# Side-chain substitutions in a nanobody directed at YebE

The site on *Vibrio vulnificus* YebE posed a mixed chemical problem: nonpolar helical surfaces lay among charged residues and loops, so a binder had to cover hydrocarbon while satisfying nearby polar groups. All structures were predicted, and every binding outcome was computed from them rather than measured.

Target sequence: MAYKVYNDWQGTQPNTGVTEAYNPQDNHHSVLIIKAMIAMAKADGHIDQQEMAQIEQALSEMNADEQVRQLVQQELQKPLDPTDIAKLATSPQQASEIYLASLIIADEQSFMEKAYLQELAKQLQLAPEVIEQLEQQLR

Starting nanobody: QVQLVESGGGLVQAGDSLRLSCAASGRTFILLGMGWFRQAPGKERERVASIKVRSGSTDYADSVKGRFTISRDNAKRTLYLQMNTLKPEDTAVYYCAAKSVYLYDYWGQGTQVTVSS

Numbering ran sequentially along each chain, not by an antibody scheme. All substitutions were in the binder, each variant being built on the current lead, initially the starting nanobody.

## 1. Serine 57 to arginine

In the predictions, serine 57 to arginine appeared neutral. The CDR2 serine had only grazed target Arg139, whereas arginine lay against it. Like charges may have offset the added contact, and the lead stood.

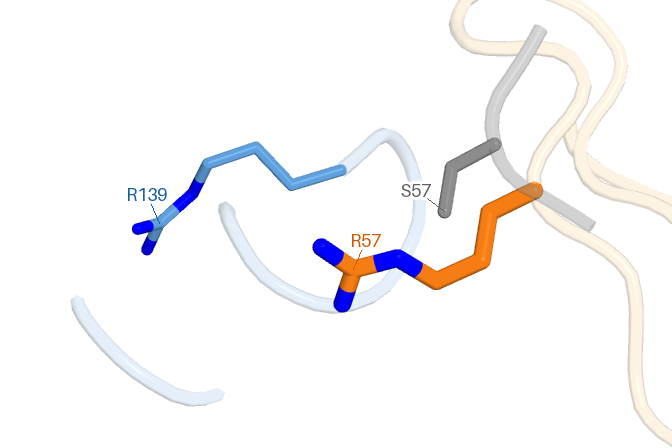
Serine 57 to arginine beside target Arg139, with the old side chain gray, the new one orange and target residues blue. Throughout, dashed lines are the polar contacts of just the one model drawn; only those that persist from model to model count as bonds in the text.

## 2. Glycine 26 to threonine

Predicted binding by the glycine 26 to threonine variant resembled that of the current lead. This CDR1 position lost a marginal contact with target Glu61 and found no stable replacement. The substitution was not kept.

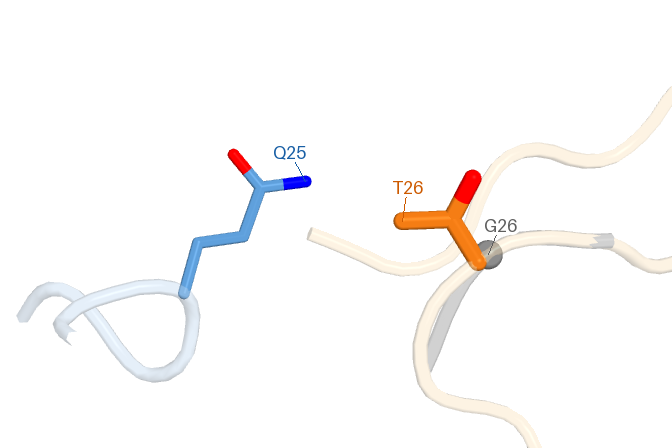
Glycine 26 to threonine, with target Gln25.

## 3. Lysine 52 to aspartate, tyrosine 104 to glutamate, tyrosine 106 to threonine

Against the current lead, this variant was predicted to be a far weaker binder, and it could not be reliably positioned. Binder Lys52, in CDR2, had hydrogen-bonded to the backbone of target Gln136 and Arg139, which aspartate could not be expected to reproduce. Both CDR3 tyrosines had been peripheral, but the effects were inseparable, and all three substitutions were dropped.

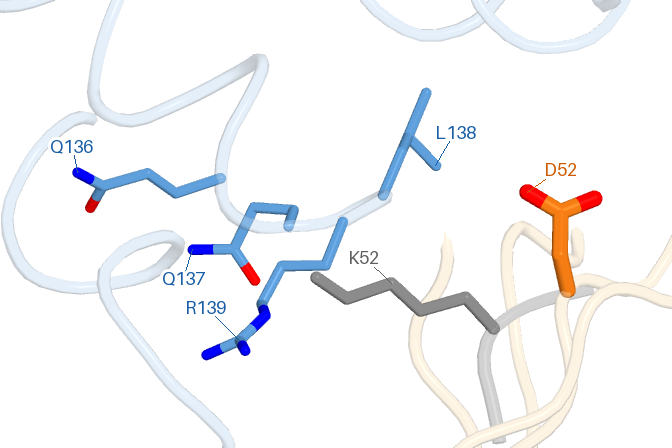
Lysine 52 to aspartate, with target Gln136, Gln137, Leu138 and Arg139.

## 4. Arginine 27 to leucine, arginine 54 to leucine, leucine 103 to isoleucine

These substitutions made modelled binding far worse, leaving no dependable pose. Binder Arg27 (CDR1) had hydrogen-bonded to target Gln25, Asn27 and Ser30, and binder Arg54 (CDR2) to the backbone of target Ile104 through Ala106. Leucine side chains cannot donate such bonds, though altering binder Leu103 (CDR3), which had contacted target Tyr6 and Gln93, may also have contributed. The lead was unchanged.

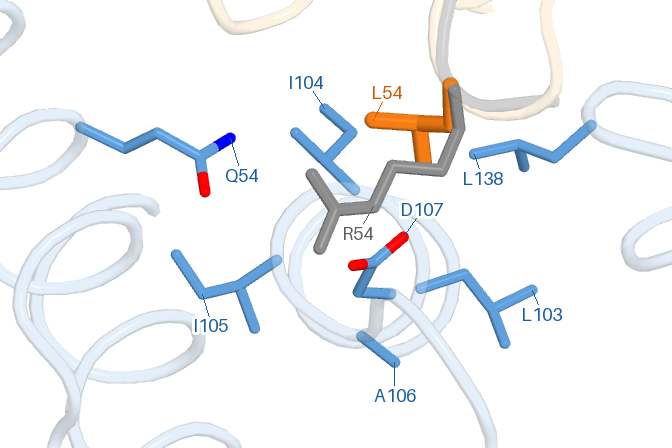
Arginine 54 to leucine, overlaid on the earlier pose, with target Ile104, Ile105 and Ala106.

## 5. Lysine 52 to isoleucine

In the lysine 52 to isoleucine variant, the computed association was stronger than in the current lead. Isoleucine gave up the lysine's backbone hydrogen bonds but still rested on target Leu138 and Arg139. Nonpolar packing, without the cost of burying a charge, probably suited this spot. The variant became the lead.

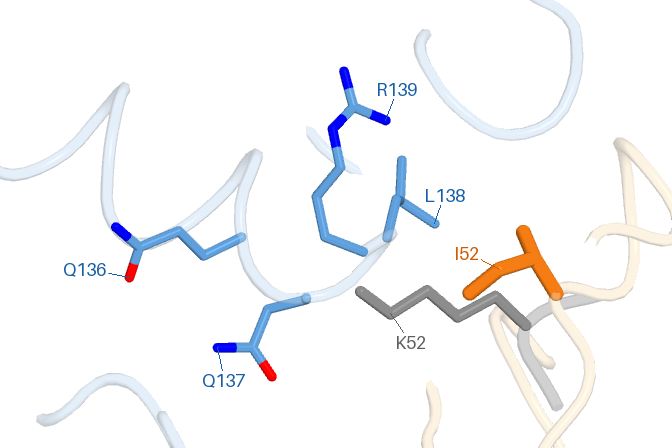
Lysine 52 to isoleucine, with target Gln136 through Arg139.

## 6. Glycine 26 to phenylalanine

Glycine 26 to phenylalanine appeared to compromise predicted binding severely and was discarded. The ring found no lasting partner, and binder Phe29 lost contact with target Ile34. Since threonine had been tolerated, bulk may have disturbed CDR1, but the contacts did not explain so large a loss.

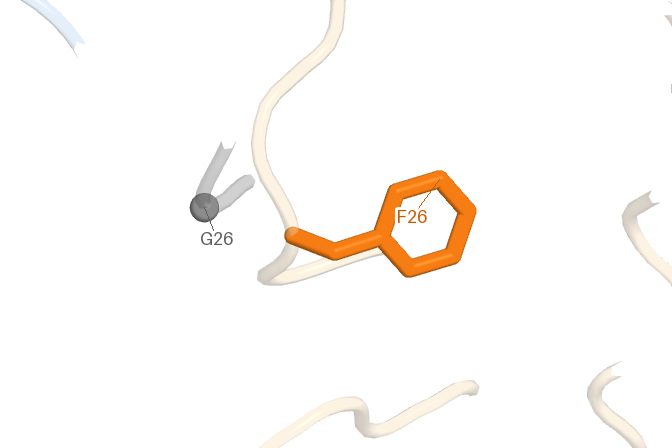
Glycine 26 to phenylalanine, with no target residue near enough to draw.

## 7. Lysine 99 to arginine

Modelled binding by the lysine 99 to arginine variant surpassed that of the current lead, which it replaced. Both CDR3 side chains packed against target Trp9, but the hydrogen bond moved from target Gln137 to the backbone of target Tyr6. The flat guanidinium group may have been better at combining ring contact with hydrogen bonding.

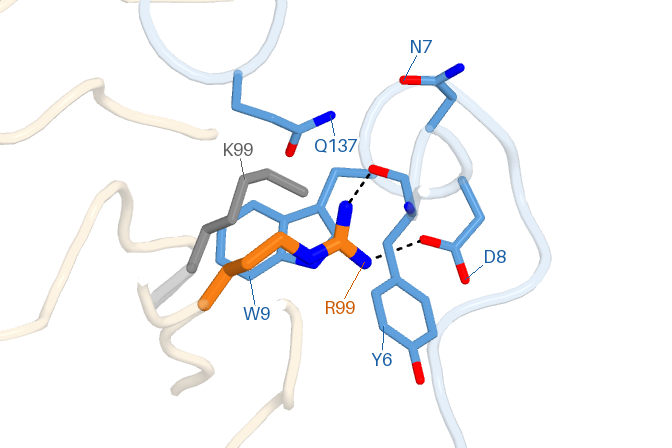
Lysine 99 to arginine, with target Tyr6, Asp8, Trp9 and Gln137.

## 8. Arginine 54 to lysine, serine 57 to asparagine, tyrosine 102 to serine

Compared with the current lead, this variant was predicted to be the stronger binder. Binder Lys54 kept the arginine's bond to the backbone of target Ala106, lost that to target Leu103, and now packed against target Ile104. Binder Asn57 merely brushed target Arg139. In CDR3, Ser102 exchanged the tyrosine's broad contact with target Pro24, His29, Ile33 and Glu97 for a hydrogen bond and packing with Glu97 alone. No substitution could be credited individually, and all three entered the new lead.

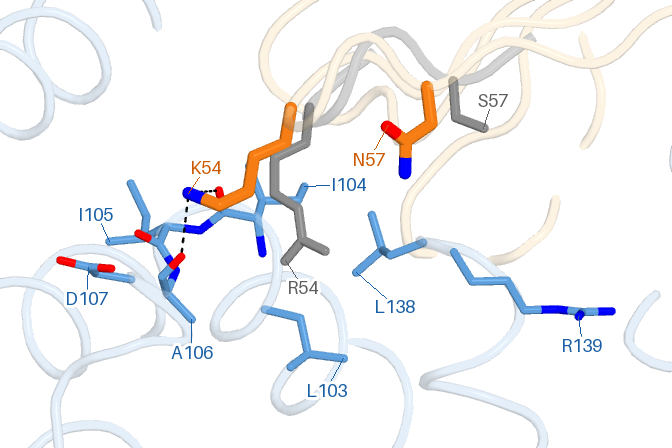
Arginine 54 to lysine and serine 57 to asparagine, with target Ile104, Ala106 and Arg139.

## 9. Isoleucine 52 to aspartate

Isoleucine 52 to aspartate made predicted binding far worse, with no trustworthy pose, and was rejected. Isoleucine had covered target Leu138, as the original lysine's hydrocarbon stem had. A short carboxylate probably could not, despite the positive target Arg139 nearby.

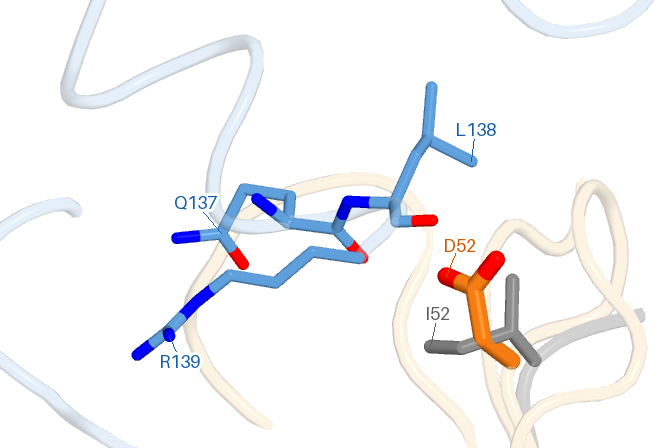
Isoleucine 52 to aspartate, overlaid on the earlier pose, with target Gln137, Leu138 and Arg139.

## 10. Serine 55 to arginine, asparagine 57 to aspartate, leucine 103 to valine

The modelled association was far weaker than in the current lead, which was retained. The CDR2 substitutions made faint contact at most. Binder Leu103 had packed against target Val5, Leu100 and Gln137, whereas valine had no stable partner. The pose moved, taking binder Leu32 off target Leu100 and Leu138. Valine's shorter reach was a plausible but unisolated cause.

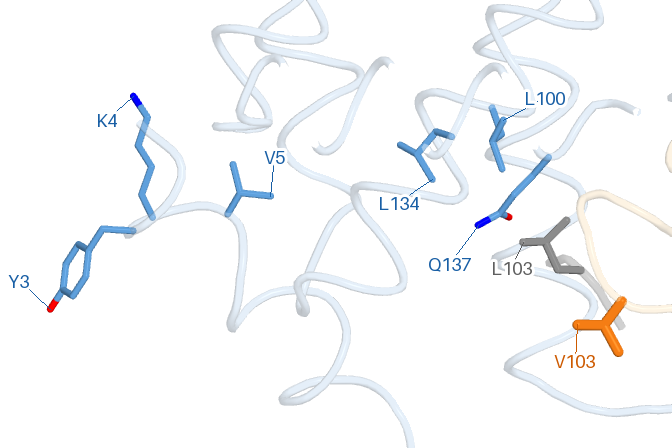
Leucine 103 to valine, with target Val5, Leu100 and Gln137.

## 11. Arginine 99 to threonine

In the calculations, arginine 99 to threonine appeared to impair binding greatly, and no reliable complex emerged. In the current lead, arginine lay on target Trp9 while hydrogen-bonding to target Gln137 and the backbone of target Asp8. Threonine was presumably too short to span them, so arginine stayed.

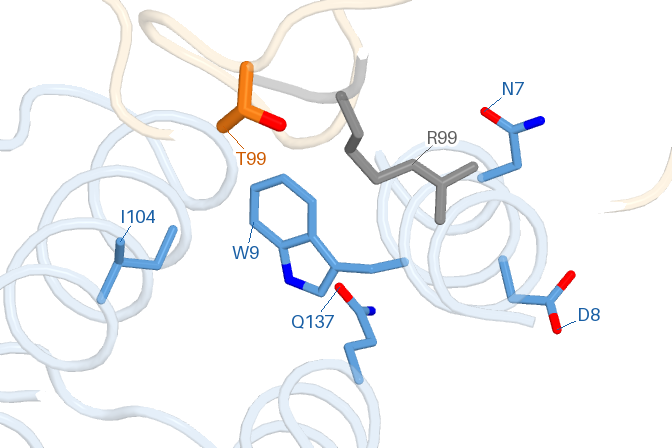
Arginine 99 to threonine, with target Asp8, Trp9 and Gln137.

## 12. Serine 102 to threonine

Predicted binding by the serine 102 to threonine variant trailed far behind the current lead. Despite retaining a hydroxyl, threonine lost the hydrogen bond to target Glu97, and the binder shifted, separating its Phe37 from target Trp9. The larger tyrosine had fitted earlier, so branching near the backbone was a likelier obstacle than size. Serine was kept.

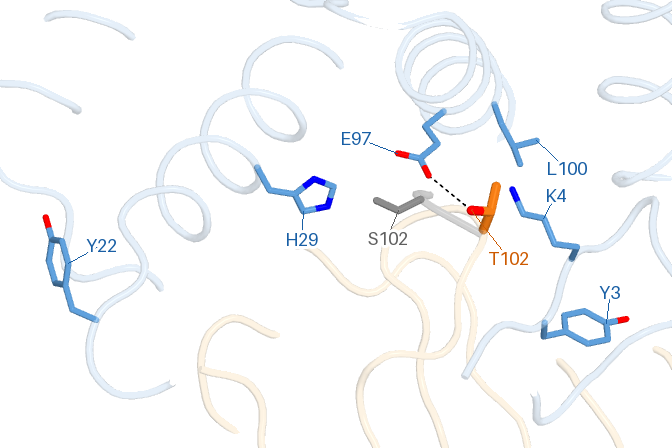
Serine 102 to threonine, with target Tyr3, Glu97 and Leu100.

## 13. Threonine 28 to valine, serine 102 to methionine, leucine 103 to valine

Relative to the current lead, this variant was expected to be a much weaker binder and was set aside. In CDR1, valine kept a backbone bond to target Glu61 but lacked threonine's side-chain bonds to target Gln57 and Glu61. In a displaced pose, binder Met102 left target Glu97 for Leu134, and binder Val103 only skimmed target Gln10. The lost hydroxyls and lost packing could each have mattered.

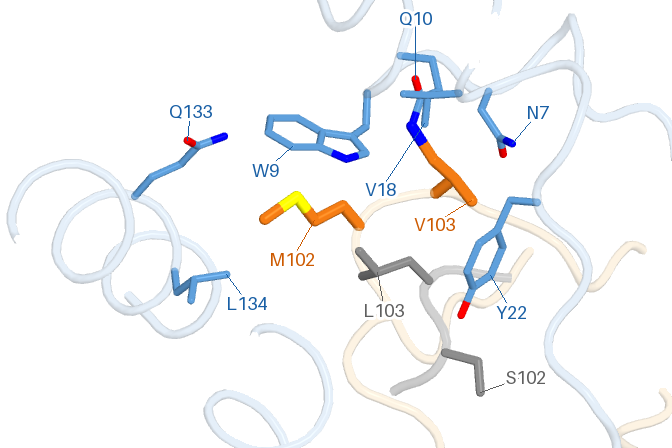
Serine 102 to methionine and leucine 103 to valine, with the old binder overlaid on the new pose, near target Gln10 and Leu134.

## 14. Threonine 28 to serine, alanine 98 to serine, tyrosine 104 to arginine

These substitutions made computed binding far worse and were not adopted. Binder Ser28 bonded to the backbone of target Glu61 but no longer to target Gln57, and neighboring Phe29 lost target Ser30, Ile34 and Ala58. Binder position 98 stayed marginal to target Trp9. Arginine forfeited the bonds that binder Tyr104 now made to the backbone of target Thr19 and Glu20. Either the CDR1 or the CDR3 losses could have been responsible.

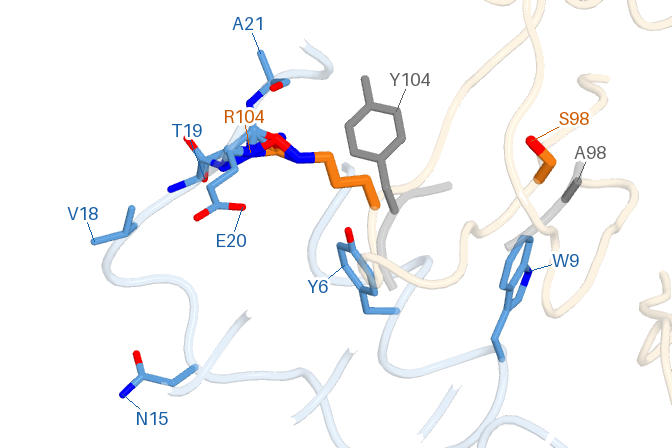
Tyrosine 104 to arginine and alanine 98 to serine, with target Trp9, Thr19 and Glu20.

## 15. Asparagine 57 to leucine, leucine 103 to tyrosine, aspartate 105 to asparagine

The predicted association was much weaker than in the current lead, which remained in place. Binder Leu57 packed against target Gln137 and Arg139, binder Tyr103 moved to target Lys4 and Tyr22, and binder Asn105 went from near target Asp8 to Glu61. These contacts belonged to a shifted pose in which binder Leu32 and Phe37 lost packing partners. The tyrosine may not have fitted leucine's niche, although it was not tested alone.

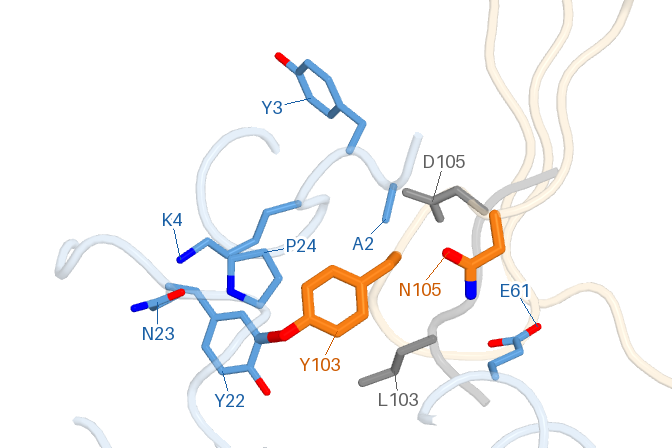
Leucine 103 to tyrosine and aspartate 105 to asparagine, with the old binder overlaid on the new pose, near target Lys4, Tyr22 and Glu61.

## 16. Glycine 35 to proline

In the models, glycine 35 to proline appeared neutral. At the end of CDR1, proline turned a glancing contact with target Trp9 into packing, perhaps at some cost in backbone strain. The lead kept glycine.

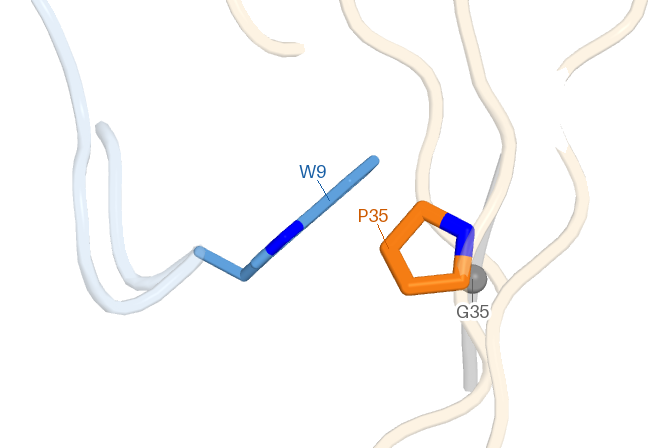
Glycine 35 to proline, with target Trp9.

## 17. Leucine 32 to isoleucine, valine 101 to isoleucine, tyrosine 104 to serine

Computed binding by this variant trailed that of the current lead, and it was not kept. Binder Leu32 (CDR1) and Val101 (CDR3) had both packed against target Ile104, which neither isoleucine did, and binder Ser104 lost the tyrosine's bonds to target Thr19 and Glu20. The pose also shifted. Shape may have mattered as much as hydrophobicity, but the lost hydrogen bonds confounded that reading.

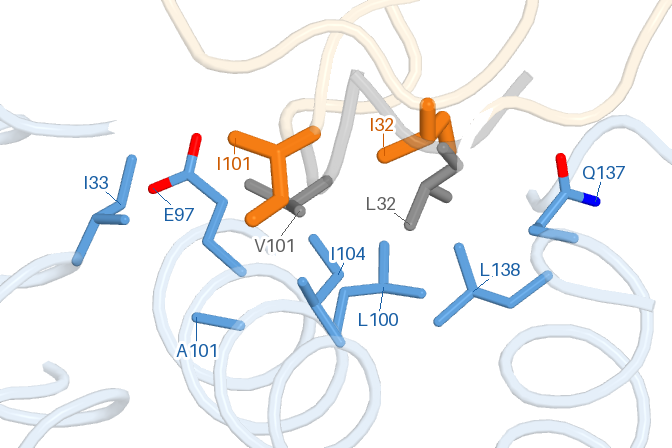
Valine 101 to isoleucine and leucine 32 to isoleucine, with target Ile33, Leu100, Ile104 and Leu138.

## Final design and requirements of the site

Variant 8 was the best overall, carrying Ile52, Lys54, Asn57, Arg99 and Ser102. It was predicted, with a confidently modelled interface, to bind far better than the starting nanobody.

Final sequence: QVQLVESGGGLVQAGDSLRLSCAASGRTFILLGMGWFRQAPGKERERVASIIVKSGNTDYADSVKGRFTISRDNAKRTLYLQMNTLKPEDTAVYYCAARSVSLYDYWGQGTQVTVSS

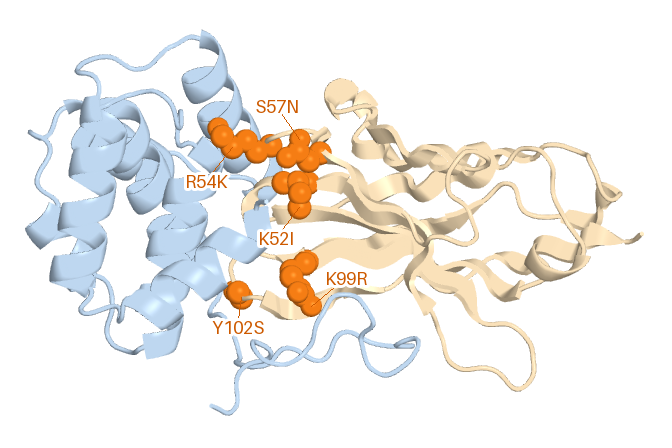
The final complex, with the target pale blue, the binder pale orange and side chains differing from the start as orange spheres.

The predictions favored a closely fitted nonpolar center. Binder Phe29, never varied, covered target Ile33, Ile34, Met37 and Ala58, while binder Leu32, Val101 and Leu103 converged on target Leu100. Single substitutions supported a hydrophobic side chain at binder position 52 against target Leu138, arginine at 99 beside target Trp9, and serine over threonine at 102 facing target Glu97.

Around this center, the favored design placed hydrogen-bond donors: binder Arg27 toward target Asn27 and Ser30, binder Thr28 and Arg77 toward target Glu61, and binder Lys54 and Tyr104 toward the target backbone. Their individual importance remained unresolved.

The predictions disfavored aspartate at binder position 52, threonine at 99 or 102, and phenylalanine at 26. Every variant replacing binder Leu103 also fared poorly, though always with other substitutions present. Extra contact alone, as with binder Arg57 or Pro35, brought no predicted gain.